# Side-chain replacements in a minibinder for an Aphanomyces astaci protein

The target is a ubiquitin-like domain-containing protein from Aphanomyces astaci.

Target sequence: MFRVRVASTEIAVPLPPDASLTAGFVKQFVVESNLEIDVLPSQLRLIVKGKILADDDVVDATQTAAAPAVMHILPSEHEIQSMLAREAEAKRIHDIR

Starting binder sequence: SNKLSKEEERALKRIYGYAYMLVQMIKEGSEEAKEELKNLLERVKDNDIAKEIVIALIKELMQ

Modelled complex:
């Protein structure tokens, strides 16, 4: 199985029969697994041996034999827009003085 | 100043963690991480807090 760590949780991703395991499959499995992660696959970045994998990149279980691969979660577009709105308001308050 | 919401704190932690990893990868010679860091900066360019976090990590790289 391909092992991946996301936040503090390690997830074991089963190898598909008769097909190559892709980074996109791993991301989809992580989103669909029973994790407390409410994210989209497009927010995930899979890093294996210092490489940031594209969804079509093939992976295999031997790459995670010694340690799990690392998966990072990026903020959603909504979270970024929320931060932009707050900063704009803070700047207006500051400028009033 | 305004207090950050939990959602904003989570977004900043996610930005920091990913940017930190990208900087370490760049120190190890990753050209791919350079491009990804540019993409991250583009996504947060209009947010001063997030942009300054990324810039501070880049300055660490130059040391």
């Amino acid at each position: 199985m391909f092992r991946v760590r996301v936040a503090s949780t390690e997830i074991a991703v089963p190898l598909p029969p008769d097909a190559s395991l892709t980074a996109g499959f791993v991301k989809q499995f992580v989103v669909e697994s029973n994790l407390e992660i409410d994210v989209l696959p497009s927010q995930l970045r899979l890093i294996v041996k210092g490489k940031i994998l594209a969804d079509d990149d093939v992976v295999d279980a031997t790459q995670t034999a010694a340690a799990p691969a690392v998966m990072h979660i990026l903020p959603s577009e909504h979270e970024i827009q929320s931060m932009l709105a707050r900063e704009a308001e803070a700047k207006r308050i500051h400028d009033i003085r | 100043s305004n207090k950050l919401s939990k959602e904003e704190e989570r977004a900043l932690k996610r930005i920091y963690g990913y940017a930190y990893m990208l900087v370490q990868m760049i120190k190890e010679g990753s050209e791919e991480a350079k491009e990804e860091l540019k993409n991250l900066l583009e996504r947060v360019k209009d947010n001063d807090i997030a942009k300054e976090i990324v810039i501070a990590l880049i300055k660490e790289l130059m040391q």

All structures and binding effects described here come from computation, not from measurement.

## Step 1: Y18->P

The predicted result of Y18->P is a large setback. Y18, in the binder's first helix, rests against target R45, H72 and L74. With proline, the complex cannot be modelled reliably. Proline removes the broad aromatic surface and lacks the backbone NH that a helix needs, so both packing and fold may suffer.

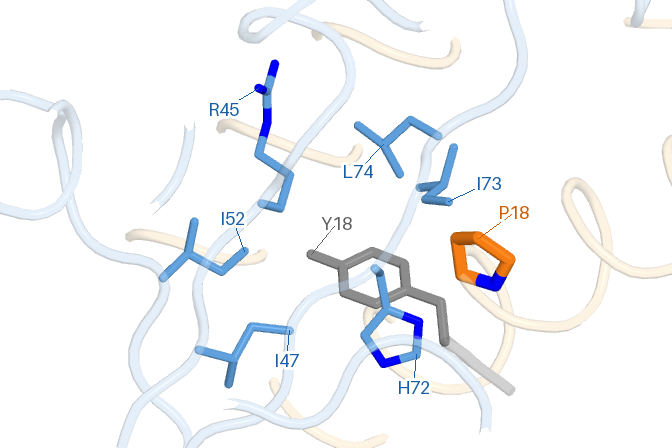
Y18->P near target R45, H72 and L74, with the old side chain gray, the new one orange and target residues blue. These views use one predicted model apiece and draw its polar contacts as dashes; the text goes by what most predictions agree on, which may be fewer bonds.

## Step 2: A11->V

Predicted binding is essentially unaffected by A11->V. In the first helix, alanine meets target E79 and M83, and valine also reaches P75. Meanwhile, binder N47 loses its hydrogen bond to the target's M83 backbone. The added contact brings no net gain, and alanine stays.

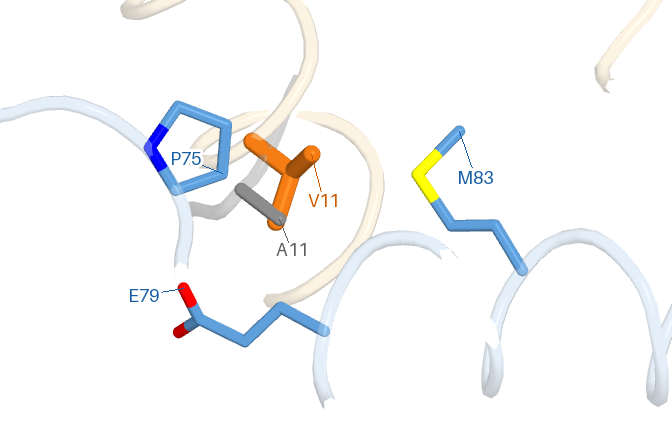
A11->V with target P75, E79 and M83.

## Step 3: M25->H

Introduced into the binder, M25->H lowers the predicted affinity. This first-helix methionine lies across target I47, G50, K51 and I52, whereas the histidine variant has no dependable placement on the target. A flexible, nonpolar chain probably suits this largely hydrophobic patch better than a rigid, polar ring.

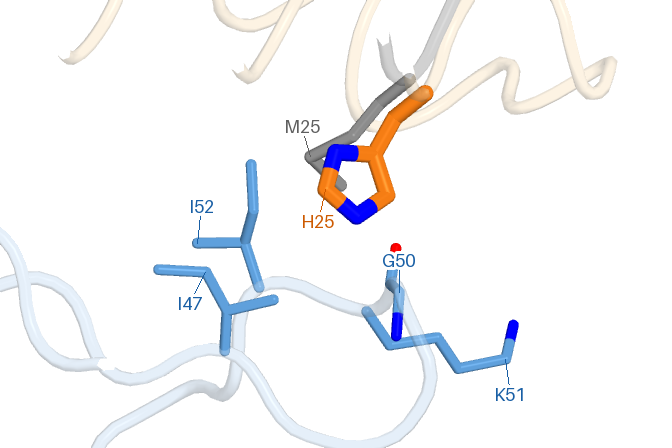
M25->H with target I47, G50, K51 and I52.

## Step 4: R43->S

In predicted binding, R43->S falls behind the best design so far. From the binder's second helix, arginine forms a salt bridge with target E77 and a hydrogen bond to the P75 backbone. Serine, apparently too short, keeps no lasting contact. Binder D48 also loses its salt bridge with target K91.

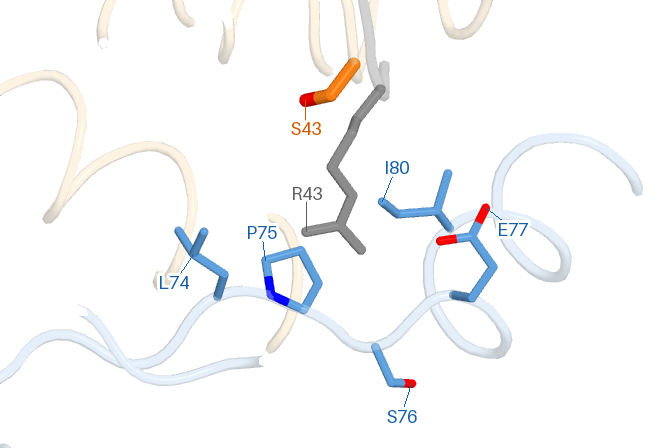
R43->S with target P75, S76 and E77.

## Step 5: I15->V

I15->V amounts to a neutral change in the prediction. Both side chains touch target P75 from the first helix, so the extra carbon of isoleucine seems unnecessary for this nonpolar contact. With nothing gained, isoleucine is retained.

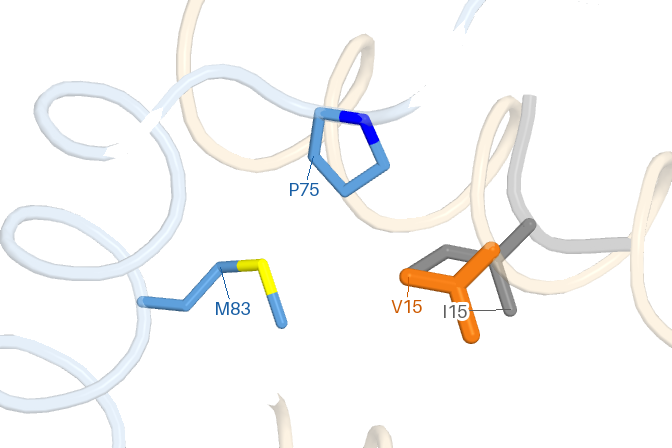
I15->V with target P75 and M83.

## Step 6: E8->D

Modelled binding is greatly enhanced by E8->D, which is carried forward. Near the start of the first helix, aspartate keeps glutamate's contact with target M83 and its salt bridge with R86, though it lies less snugly against R86.

Elsewhere, binder R14 loses its salt bridge with target E79, binder N47 loses its hydrogen bond to the M83 backbone, and binder R43 comes near the like-charged target R45. These shifts do not explain the gain. Possibly the shorter side chain holds its charge in place at a smaller cost in flexibility.

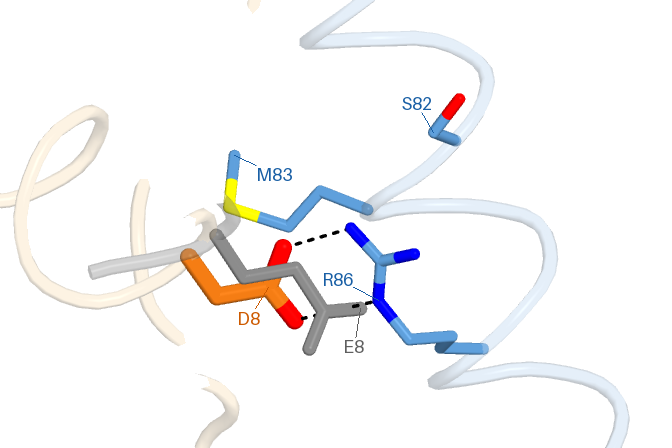
E8->D with target S82, M83 and R86.

## Step 7: R43->Y

With R43->Y in the binder, the expected affinity is compromised. Tyrosine preserves arginine's contact with target I80, lies against E77 and hydrogen-bonds to the backbones of P75 and E77. It also removes the positive charge near target R45. However, the salt bridge with E77 is gone, and that pairing seems to outweigh what the ring offers.

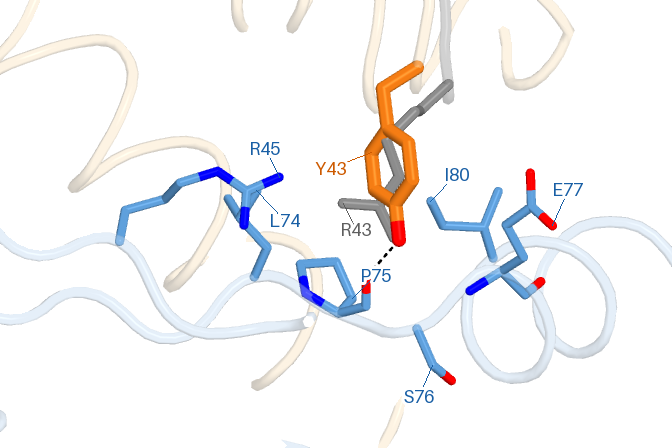
R43->Y with target R45, P75, E77 and I80.

## Step 8: R43->A

Against the best design so far, R43->A is a large predicted loss. Alanine only grazes target I80, giving up both the E77 salt bridge and the P75 hydrogen bond. A new contact between binder A11 and target M83 does not compensate. Together with serine and tyrosine, this suggests that the position needs both reach and positive charge.

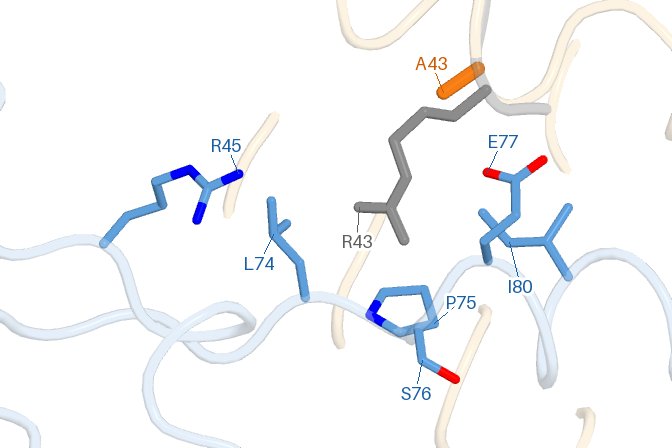
R43->A with target P75, E77 and I80.

## Step 9: E36->Q

For E36->Q, the prediction is a setback. Binder E36, in the second helix, touches target I52 and forms a salt bridge with R45. Glutamine has nearly the same shape and keeps the I52 contact, but loses the bridge. Although binder R14 gains contact with target P75, the missing charge appears to matter more.

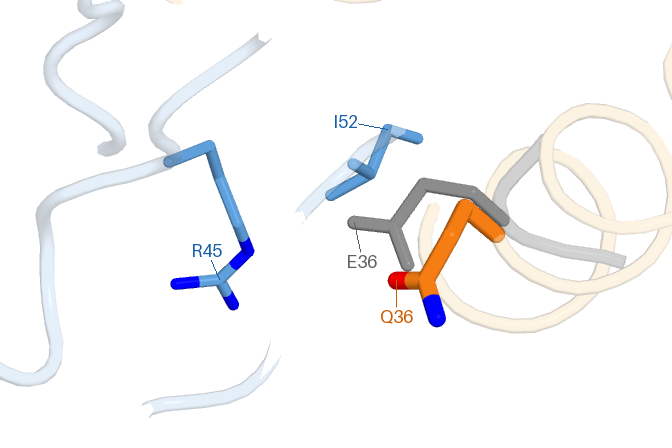
Binder E36->Q with target R45 and I52.

## Step 10: Y18->M

Computed binding is sharply diminished by Y18->M. Methionine reaches the same target residues as tyrosine: R45, H72 and L74. Neighbouring contacts shift both ways, with binder A11 trading target P75 for M83 and binder M25 leaving target G50, among other changes. The contacts give no clear explanation, but a flat ring may fit against arginine and histidine in a way that a flexible chain cannot.

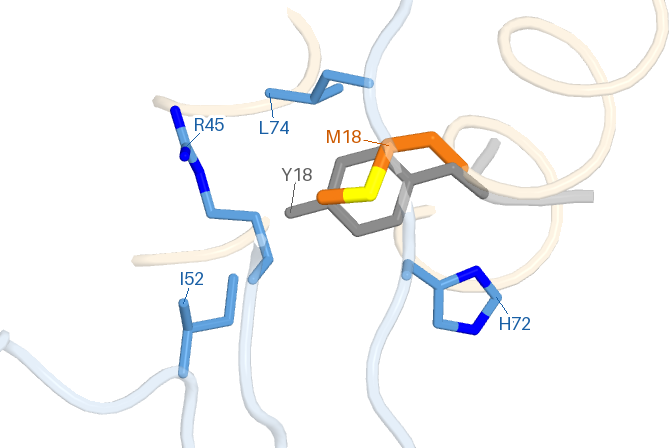
Y18->M with target R45, H72 and L74.

## Step 11: M21->A

Placed in the binder, M21->A raises the predicted affinity and joins E8->D in the best design so far. Methionine in the first helix presses against target I47 and H72, while alanine only brushes them. Since less contact gives a better outcome, the larger side chain may have been crowding the interface.

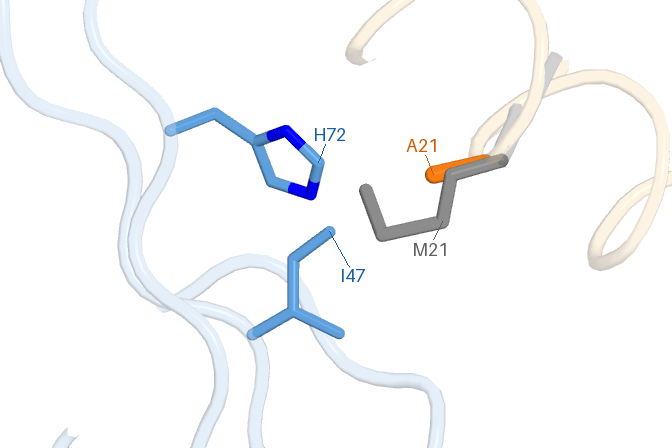
M21->A with target I47 and H72.

## Step 12: A21->L

In modelled binding, A21->L is a major retreat from the best design so far. Leucine restores firm contact with target I47, though not with H72. Both methionine and leucine thus fare worse than alanine, which suggests that there is little room here, even for a nonpolar group. Alanine remains.

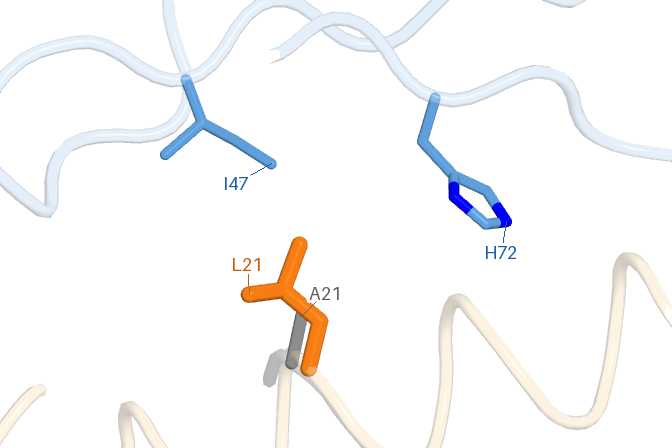
A21->L with target I47 and H72.

## Step 13: R14->Q

The computed verdict on R14->Q is neutral. This first-helix arginine now touches target I73 without forming a salt bridge, and glutamine makes the same contact. The positive charge therefore seems dispensable, but the replacement brings no benefit and is not kept.

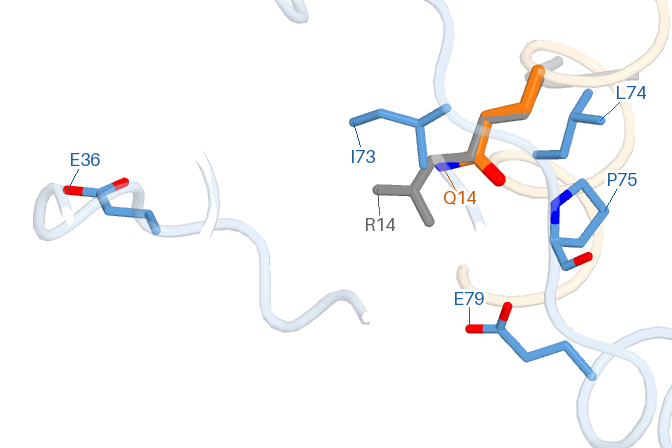
R14->Q with target I73, P75 and E79.

## Step 14: D48->N

Predicted binding is little changed by D48->N, so aspartate stays. At the start of the binder's third helix, both residues touch target E87 and hydrogen-bond to it through their backbone. Asparagine removes the like-charge pairing with E87 but also the salt bridge with target K91, and these effects may cancel.

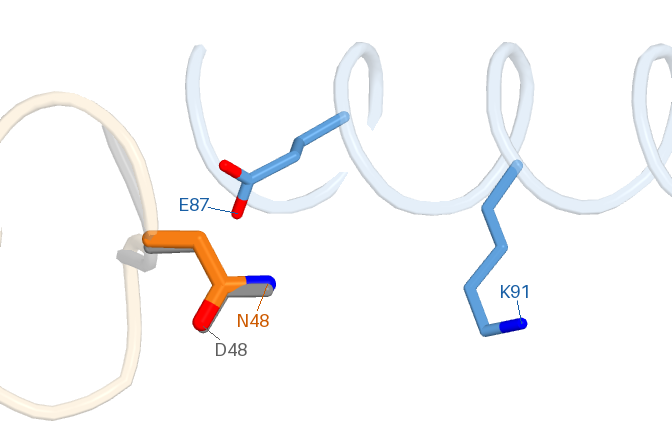
D48->N with target E87 and K91.

## Step 15: S30->K

When S30->K is introduced, the expected affinity is conserved. From the loop after the binder's first helix, serine and lysine alike only skim target G50. Binder E32 gains contact with target K51, to no evident advantage. The position appears peripheral, and serine is retained.

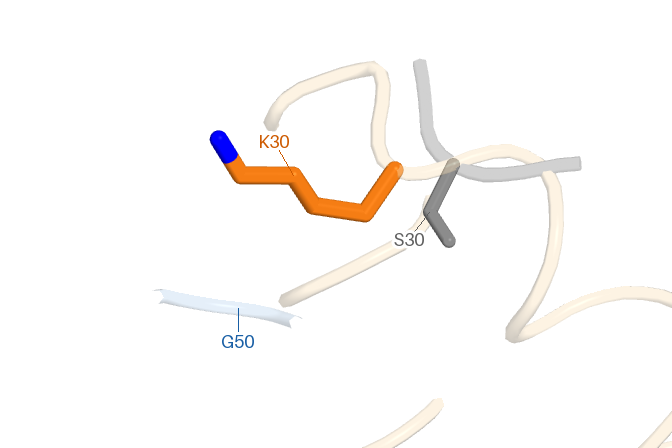
S30->K with target G50.

## Step 16: L22->Y

For predicted binding, L22->Y falls far below the best design so far. Leucine in the first helix makes only glancing contact with target I52, yet tyrosine leaves the binding arrangement uncertain. The larger ring may collide with the target or disturb the binder's own helix packing, though the contacts cannot say which.

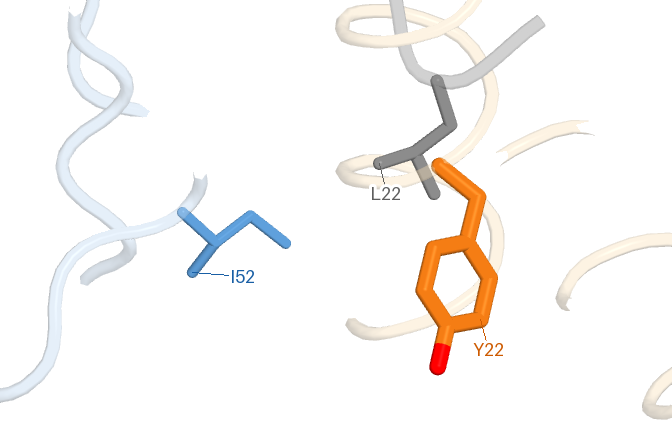
L22->Y with target I52.

## Step 17: R10->V

R10->V is predicted to make no real difference and is not adopted. Arginine in the first helix forms salt bridges with the target's E36 and E79, while valine has no persistent contact. Perhaps these bridges are exposed to water, where charge pairs often contribute little.

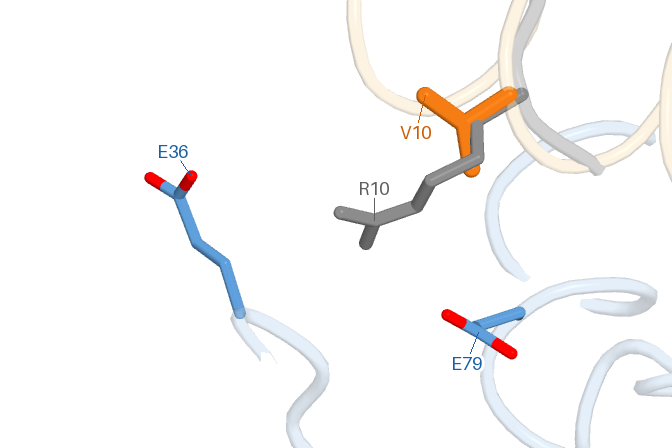
R10->V with target E36 and E79.

## Step 18: A11->L

Modelled binding is largely unaffected by A11->L. Alanine now touches target P75, and leucine adds E79 and M83. Binder R10 loses its bridge to target E79 and binder E7 approaches that same acid, while binder R43 moves clear of target R45. As with valine, extra bulk fits without a net gain, so alanine stays.

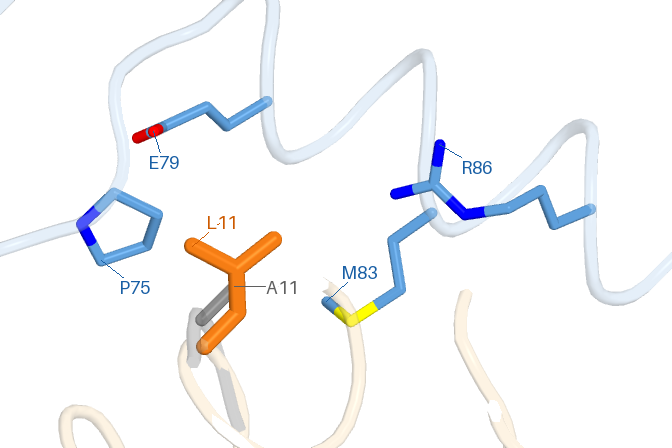
A11->L with target P75, E79 and M83.

## Step 19: E36->Y

Introducing E36->Y weakens the predicted affinity. Like glutamine, tyrosine keeps contact with target I52 but forfeits the salt bridge with R45. Binder E32 also loses its contact with I52, including a hydrogen bond to that residue's backbone. Both neutral replacements point to the value of a negative charge here.

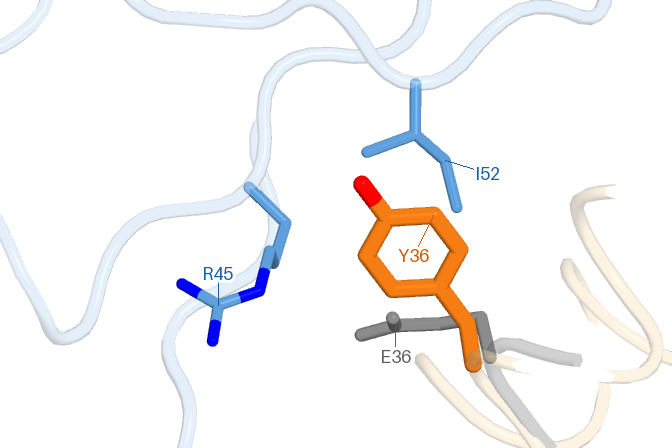
Binder E36->Y with target R45 and I52.

## The resulting design

The best design overall carries E8->D + M21->A. It is predicted to bind far better than the starting design, and its interface is modelled with confidence.

Final binder sequence: SNKLSKEDERALKRIYGYAYALVQMIKEGSEEAKEELKNLLERVKDNDIAKEIVIALIKELMQ

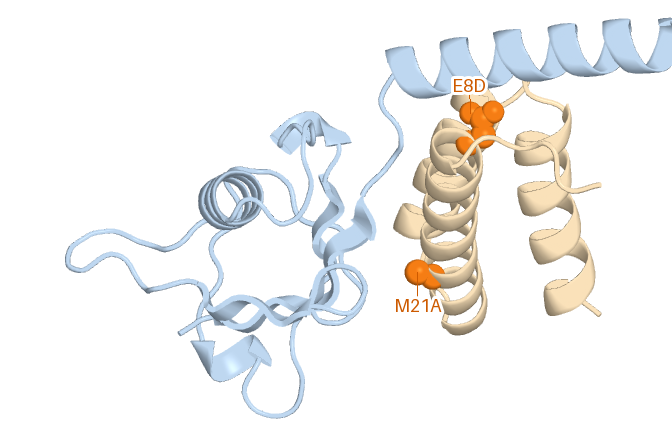
The final complex, with the target pale blue, the binder pale orange and the replaced side chains D8 and A21 as orange spheres.

## What the predictions favor for this target

The predictions favor an aromatic residue at binder position 18, against target R45, H72 and L74, and a flexible, nonpolar one at position 25, over target I47 and I52. Between them, position 21 does best with a small alanine, and position 22 prefers leucine to tyrosine.

Charge is favored at specific sites: a short acid at binder position 8 for target R86, a glutamate at 36 for target R45, and an arginine at 43 for target E77 and the P75 backbone. Binder positions 10, 11, 14, 15, 30 and 48 tolerate the replacements tried, even where a salt bridge disappears.

The changes to avoid are proline or methionine at binder position 18, histidine at 25, added bulk at 21 or 22, and loss of charge at 36 or 43. In these models, the fit of a side chain appears to count for more than how many target residues it touches.